Substitutions in a minibinder against a DUF4265 protein

A tryptophan on a helix marks one end of the binding site on this target, a DUF4265 domain-containing protein from Microbacteriaceae. Elsewhere the site mixes prolines and aliphatic side chains with charged loop residues. The binder has 80 residues and meets this surface with a four-stranded sheet. All structures and outcomes here are computed rather than measured, with each effect judged by comparing the predicted interfaces of two designs.

Target sequence: MTEFREHPSLASVWDGTRLVPISAAIAAEESVWFAVPPDPDLPDAPVLWEALNASRTSADTFVVCGCPVLFPGVAFGDTVRVIASGEGALVVTEIVARGGYDSARLWFEDGGVSWLEPTEQLAAEGCIVDIYTERLVGISWPSSTDLPKTLKRMEAEELLVYATE

Starting binder: MRYKLSEEDYEEQEELLAEYSDQYEEVLEEIGLDFEEDVLKRKVFKIASDYLKVQLKTEDAKYVIQLFKDGRSYVDKVEL

In silico complex, binder last:
């Protein structure tokens, strides 16, 4: 079975009072599709594809304007090369340049506290955030900085679990 | 009518908006948009049980409206 997963939210930053969708994400006219590698421990799991908003930079390259939650190894701001599928979907074939961000995926605990306040706190600490569901959020932060310490605290408090890319 | 959508998609959007209708209409009034006259495309996303996102495209801009059940609302605009 094949599942196609798009982000309902836009990559956003904190402006001092709220999450603000970044202008590049609002303006993006295209999505680029990533084939999520199969998990060898789950050989019967569905084949997954993840779409991220993106802005064209050349005939066949795009800058990613979203934070991944399924596909490992790409981050906000990376430049990717695509090919068009038979249906015209833009399929990523390689990452051609890094955009200077690292990424993580956050899973908020079932039946736990509100997901929104921790997400806003991470954004207030400098993360770009991209809400996929109320339980699954992608974040990105500058590669020149360390993983936000708030993530380890929130995991220790059983608010969420996370995985870095 | 500038906005084109199937009757089923329009009804689905209106069902999602119903819980937020006062907030949504207030935002449209504040930004000066008439849905039937100005909006070329609308998408409505239920992000969470208490959070709705509306995307609008007009001839010269894209808007993102965030609506929360606690009464908060926000709008962001990008010129095209």
């Amino acid at each position: 079975m094949t599942e196609f997963r798009e982000h309902p939210s836009l990559a956003s930053v904190w402006d001092g009072t709220r999450l603000v969708p970044i202008s590049a994400a609002i303006a993006a006219e295209e999505s680029v599709w990533f084939a999520v590698p199969p998990d060898p421990d789950l050989p019967d799991a569905p084949v997954l594809w993840e779409a991220l908003n993106a802005s064209r930079t050349s005939a066949d390259t795009f800058v990613v304007c979203g934070c991944p939650v399924l596909f490992p190894g790409v981050a906000f701001g990376d430049t990717v090369r695509v090919i068009a599928s038979g249906e015209g979907a833009l399929v990523v074939t390689e990452i051609v340049a890094r955009g200077g961000y690292d990424s993580a995926r956050l899973w908020f605990e079932d039946g736990g506290v509100s997901w929104l306040e921790p997400t806003e706190q991470l954004a207030a600490e400098g993360c770009i955030v991209d809400i996929y569901t109320e339980r699954l959020v992608g974040i990105s932060w500058p590669s020149s900085t360390d993983l936000p310490k708030t993530l380890k605290r929130m995991e220790a408090e059983e608010l969420l679990v996370y995985a870095t890319e | 009518m500038r906005y084109k959508l199937s009757e089923e998609d329009y009804e689905e959007q209106e069902e999602l908006l119903a819980e937020y209708s006062d907030q949504y209409e207030e935002v449209l009034e504040e930004i000066g948009l008439d849905f039937e006259e100005d909006v070329l495309k609308r998408k409505v996303f239920k992000i969470a049980s208490d959070y709705l996102k509306v995307q609008l495209k007009t001839e010269d801009a894209k808007y993102v409206i965030q609506l929360f059940k606690d009464g908060r609302s926000y709008v962001d605009k990008v010129e095209l």

In the starting model, binder strands 1 and 2 lie against target P8 and W115, while strands 3 and 4 cover target R18, P21 and I26. Every substitution is in the binder, and each variant is made from and compared with the running best, initially the starting design.

Variant 1. D76→T, on strand 4, is expected to reduce affinity. The aspartate forms a salt bridge with target R18 and rests on target P21, whereas the threonine variant cannot be placed on the target with confidence. Threonine can hydrogen bond but has no charge, so the likely cost is a lost salt bridge with nothing here to offset it. The starting design stays.

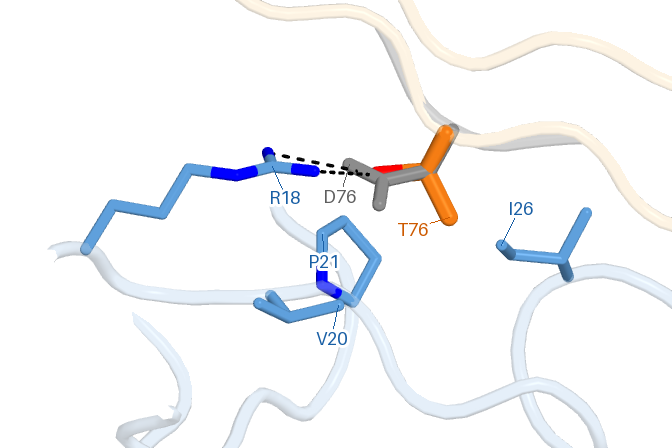
D76→T, with the old side chain in gray, the new one in orange, and target R18, V20, P21 and I26 in blue. Only one of the repeated predictions is pictured each time, with dashes for its possible hydrogen bonds; a bond that most other predictions lack is treated as absent in the text.

Variant 2. A48→N/V64→G is predicted to impair binding severely. A48, on strand 1, fits against target W115 and E134, and V64, on strand 3, sits among target L10, P21 and I26. No reliable complex emerges for the variant. Glycine removes the side chain from a hydrophobic cluster, and asparagine puts a larger, polar group where a methyl fits. Either could be responsible, and neither is kept.

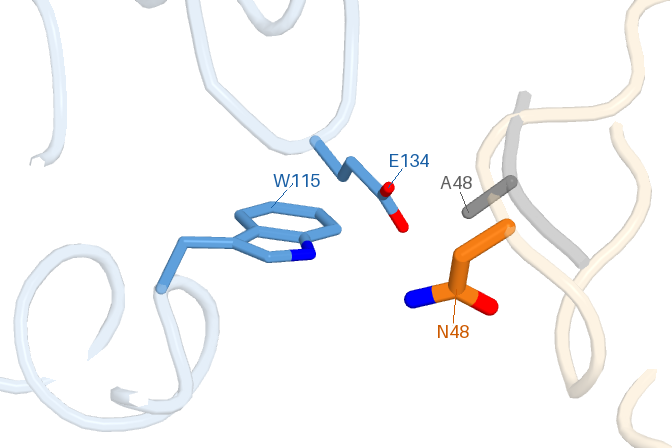
A48→N beside target W115 and E134.

Variant 3. Y74→Q, on strand 4, makes the design much less likely to bind, by the model. The tyrosine lies against target R18, and with glutamine the binder's position becomes uncertain. An aromatic ring offers arginine a broad, flat face, which a flexible amide probably cannot replace. Y74 stays.

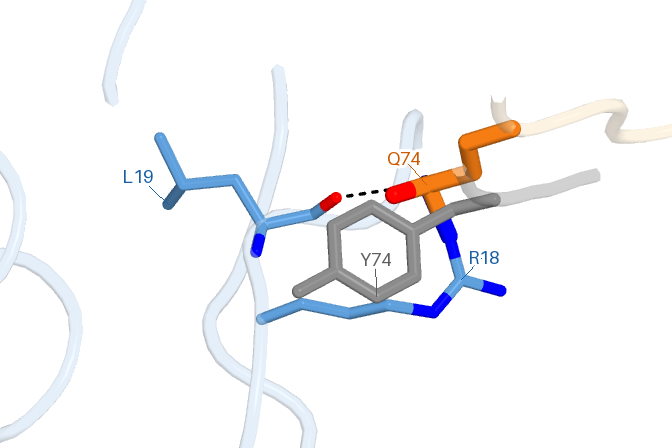
Y74→Q with target R18 and L19.

Variant 4. R72→W, also on strand 4, is strongly disfavored by the calculation. The arginine only grazes target L116, and the variant has no dependable bound arrangement. So slight a contact does not explain so large an effect, although a rigid indole may be hard to accommodate here. The substitution is dropped.

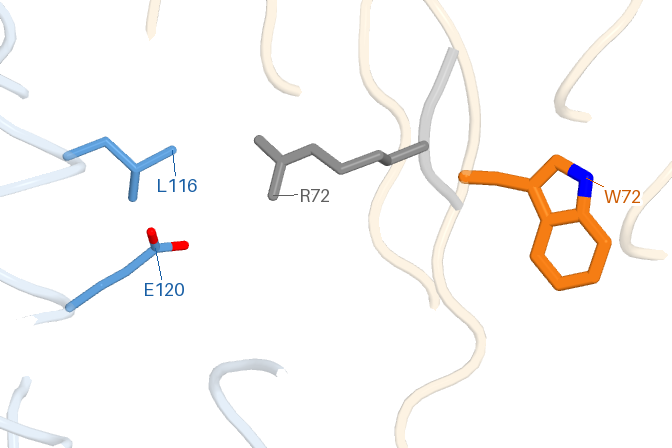
R72→W, laid onto the earlier design's pose, near target L116 and E120.

Variant 5. A48→N/K62→L is expected to give a much weaker binder. K62, on strand 3, leans on target I26 and donates a hydrogen bond to the backbone of target A28. Leucine cannot make that bond, and asparagine again replaces the small alanine beside target W115. The model settles on no clear placement. A48→N is shared with variant 2, which casts suspicion on it without isolating its effect. The starting design remains the running best.

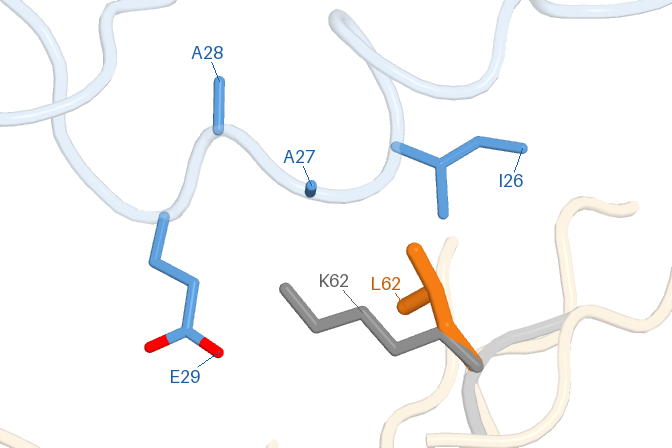
K62→L alongside target I26, A27, A28 and E29.

Variant 6. D76→T/V78→L, both on strand 4, is expected to enhance affinity. T76 trades the salt bridge for a hydrogen bond to target R18 and touches target I26 instead of P21. At position 78, valine's contacts with target S23 and I26 give way to leucine's with I26 and A27. The backbone of binder V75 also gains a hydrogen bond to target R18, while binder K62 loses its bond to target A28. Since D76→T alone is disfavored, the leucine makes the difference in this background, perhaps because its longer reach lets the strand settle differently. Its effect without T76 is unknown. The pair becomes the running best.

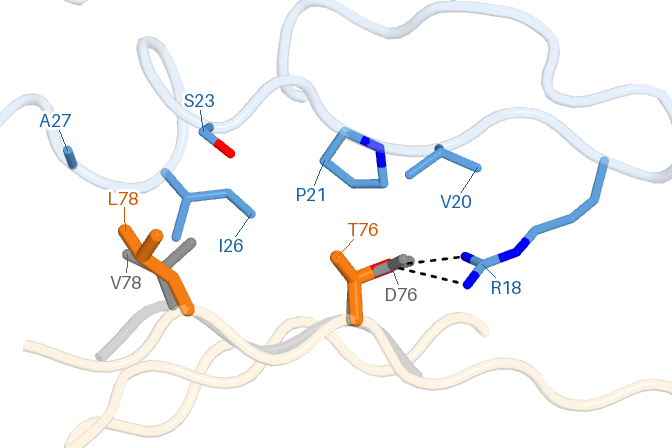
D76→T/V78→L with target R18, V20, P21, S23, I26 and A27.

Variant 7. With F45→I/Q55→M, the design is far less likely to bind, by the model. On strand 1, isoleucine meets target P8 as phenylalanine does. On strand 2, methionine brushes target L10 as lightly as glutamine does. These unchanged contacts neither explain the result nor show which substitution causes it, and both are discarded.

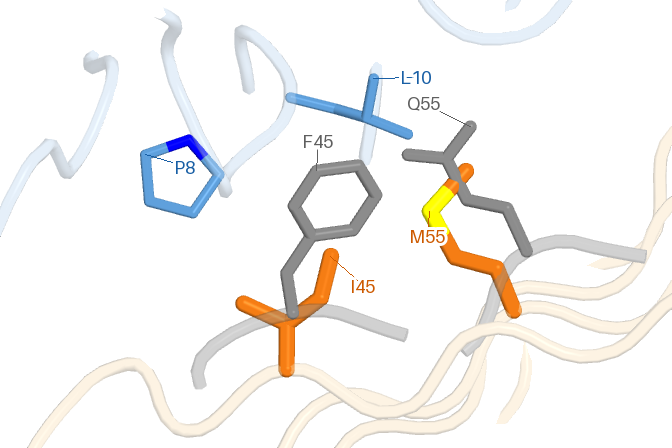
F45→I/Q55→M near target P8 and L10.

Variant 8. F68→M/R72→K is expected to reduce affinity sharply. F68, on strand 3, and R72, on strand 4, each make only glancing contact with target L116, yet the variant yields no trustworthy complex. Both substitutions look conservative, keeping hydrophobicity and charge respectively, but each replaces a flat group with a flexible, narrower one. Shape may therefore matter at one or both positions. The running best is still variant 6.

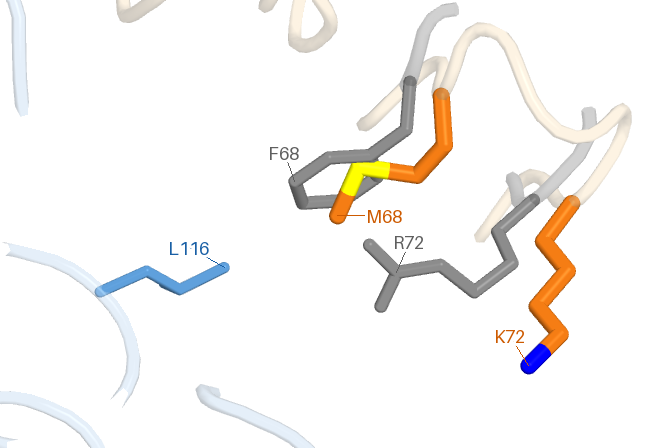
F68→M/R72→K next to target L116.

Variant 9. Y74→D is predicted to impair binding greatly. The strand 4 ring that rests against target R18 is gone, and the binder no longer has a well-defined place on the target. Aspartate could in principle pair with arginine, but together with variant 3 this suggests that the ring's surface matters more than a complementary charge. The tyrosine is retained.

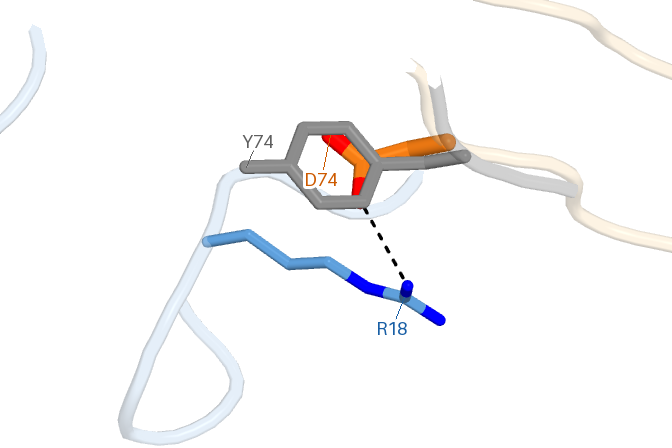
Y74→D with target R18.

Variant 10. The calculation strongly disfavors A48→R/Q66→L. In the running best, Q66 on strand 3 hydrogen bonds to target R18 and to the backbone of target L19, which a leucine side chain cannot do. Arginine at 48 might pair with target E134, but it could also crowd target W115. The predicted complex is too uncertain to separate these effects, and neither substitution is carried forward.

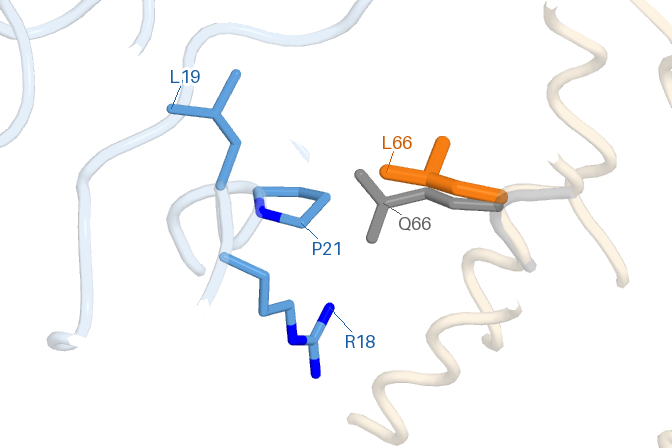
Q66→L, laid onto the earlier design's pose, with target R18, L19 and P21.

Variant 11. Q55→V, on strand 2, is expected to make a far weaker binder. Glutamine's faint contact with target L10 disappears, and valine finds no consistent partner. Binder K57 gains a salt bridge with target E29, which evidently does not compensate. The contacts explain little, but variant 7 also puts a nonpolar residue here, so the polar glutamine may matter more than its light touch suggests. Q55 stays.

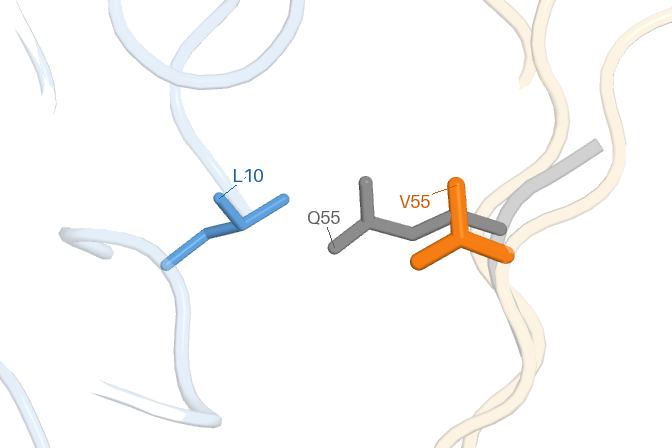
Q55→V near target L10.

Variant 12. V64→L/T76→W leaves the design much less likely to bind, by the model. V64 nestles among target L10, P21 and I26, and T76 on the neighboring strand bonds to target R18 while also touching I26. The variant cannot be positioned reliably. Both replacements add bulk over the same patch, and tryptophan removes the threonine hydroxyl, so crowding and a lost hydrogen bond are both plausible causes. The pair is dropped.

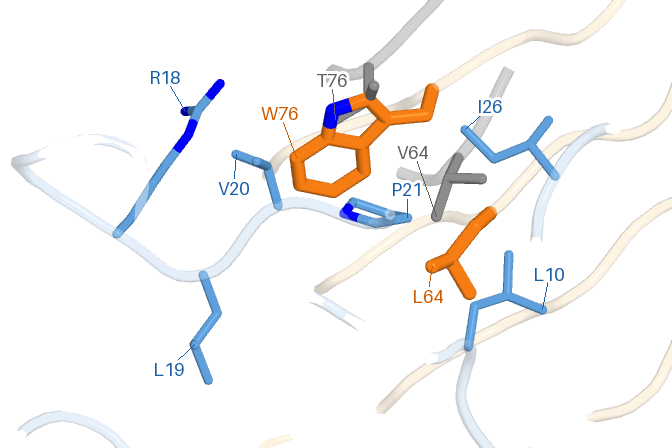
V64→L/T76→W among target L10, R18, L19, V20, P21 and I26.

Variant 13. K46→M/Q66→W is expected to reduce affinity by a wide margin. K46, on strand 1, scarcely reaches target P8, whereas Q66 bonds to target R18 and the L19 backbone. The model offers no convincing bound structure. Losing the glutamine amide, as in variant 10, is a reasonable explanation, though both variants carry a second substitution. Variant 6 remains the running best.

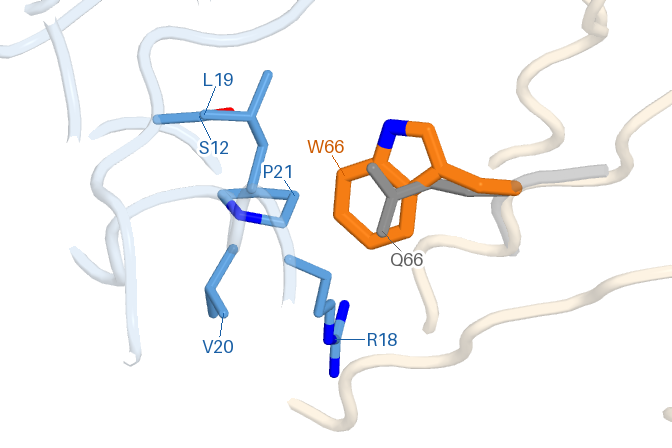
Q66→W, laid onto the earlier design's pose, beside target S12, R18, L19, V20 and P21.

Variant 14. F45→D, on strand 1, is predicted to improve binding. Aspartate lies against target P8 just as phenylalanine does, and no new bond appears, so the contacts do not account for the gain. The position evidently needs no aromatic ring, which suggests that loss of the ring alone does not explain variant 7. D45 joins T76 and L78 in the running best.

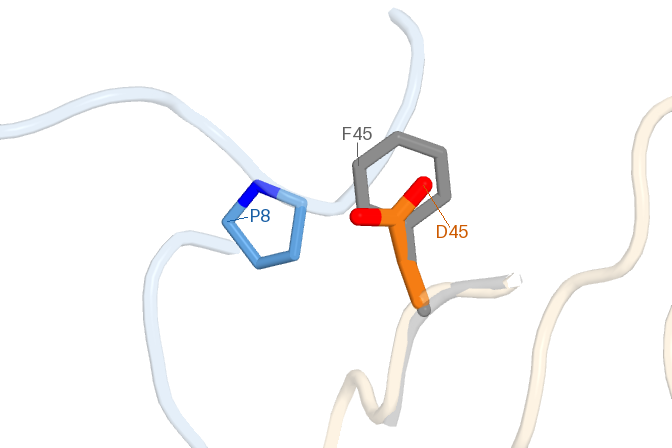
F45→D beside target P8.

Variant 15. K62→H, on strand 3, is disfavored by the calculation. In the running best, the lysine lies along target I26, hydrogen bonds to its backbone and forms a salt bridge with target E29. Histidine keeps only the packing, and binder T76 loses its own contact with I26. Shorter and mostly uncharged, histidine probably lacks the reach and charge for those polar interactions. K62 is kept.

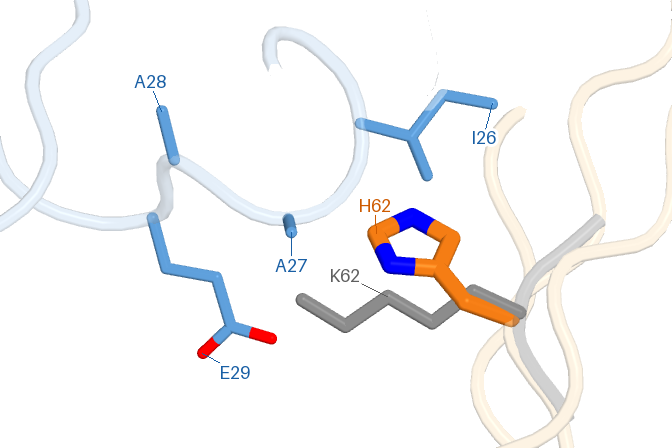
K62→H with target I26, A27, A28 and E29.

Variant 16. Y74→S is expected to produce a much weaker binder. Serine keeps a hydroxyl but has no ring to set against target R18, and the binding arrangement is left unresolved. Glutamine, aspartate and serine all fare alike here, supporting the inference that the tyrosine ring is important, although other aromatic residues are untested. The running best is unchanged.

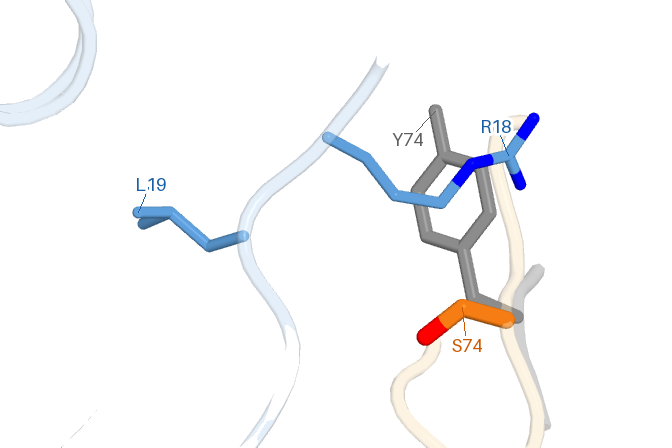
Y74→S near target R18 and L19.

The best design overall is variant 14, which carries F45→D/D76→T/V78→L. It is expected to be a much stronger binder than the starting design, and its interface is predicted with confidence.

Final binder: MRYKLSEEDYEEQEELLAEYSDQYEEVLEEIGLDFEEDVLKRKVDKIASDYLKVQLKTEDAKYVIQLFKDGRSYVTKLEL

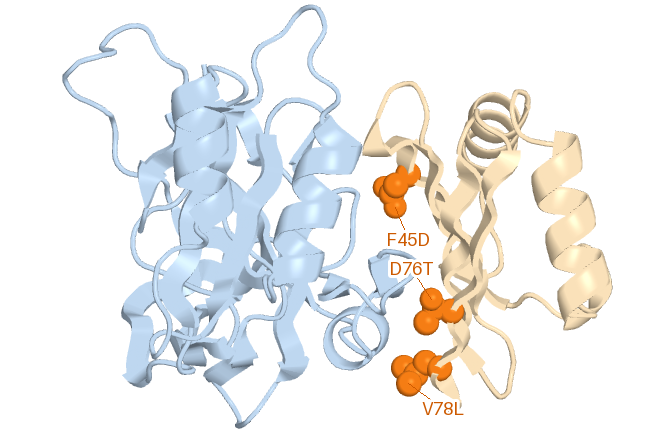
The whole final complex, with the target in pale blue, the binder in pale orange and the side chains that differ from the start as orange spheres.

The predictions favor a binder that surrounds target R18 with an aromatic face and neutral hydrogen-bonding groups. Binder Y74 supplies the ring, and Q66, T76 and the V75 backbone supply the bonds. Threonine at 76 is favored together with leucine at 78, which reaches target I26 and A27, and is disfavored alone. Nearby, the preferred design has valine at 64 for the hydrophobic patch of target L10, P21 and I26, and a long, positively charged lysine at 62 for target E29 and the I26 backbone.

Across the rest of the site, the modelled interface rests on binder I47 against target P8, S9 and I131, on A48 and Y51 against target W115, and on F68 against target L116. Binder S49 and K53 add hydrogen bonds to target E134 and the P8 backbone, respectively. Aspartate is favored over phenylalanine at 45, and Q55 and R72 appear worth keeping despite their slight contacts.

The predictions argue most directly against smaller polar residues at 74, histidine at 62, valine at 55 and tryptophan at 72. With less certainty, because the evidence comes from paired substitutions, they also favor keeping position 48 small, position 64 the size of valine and the amide at position 66.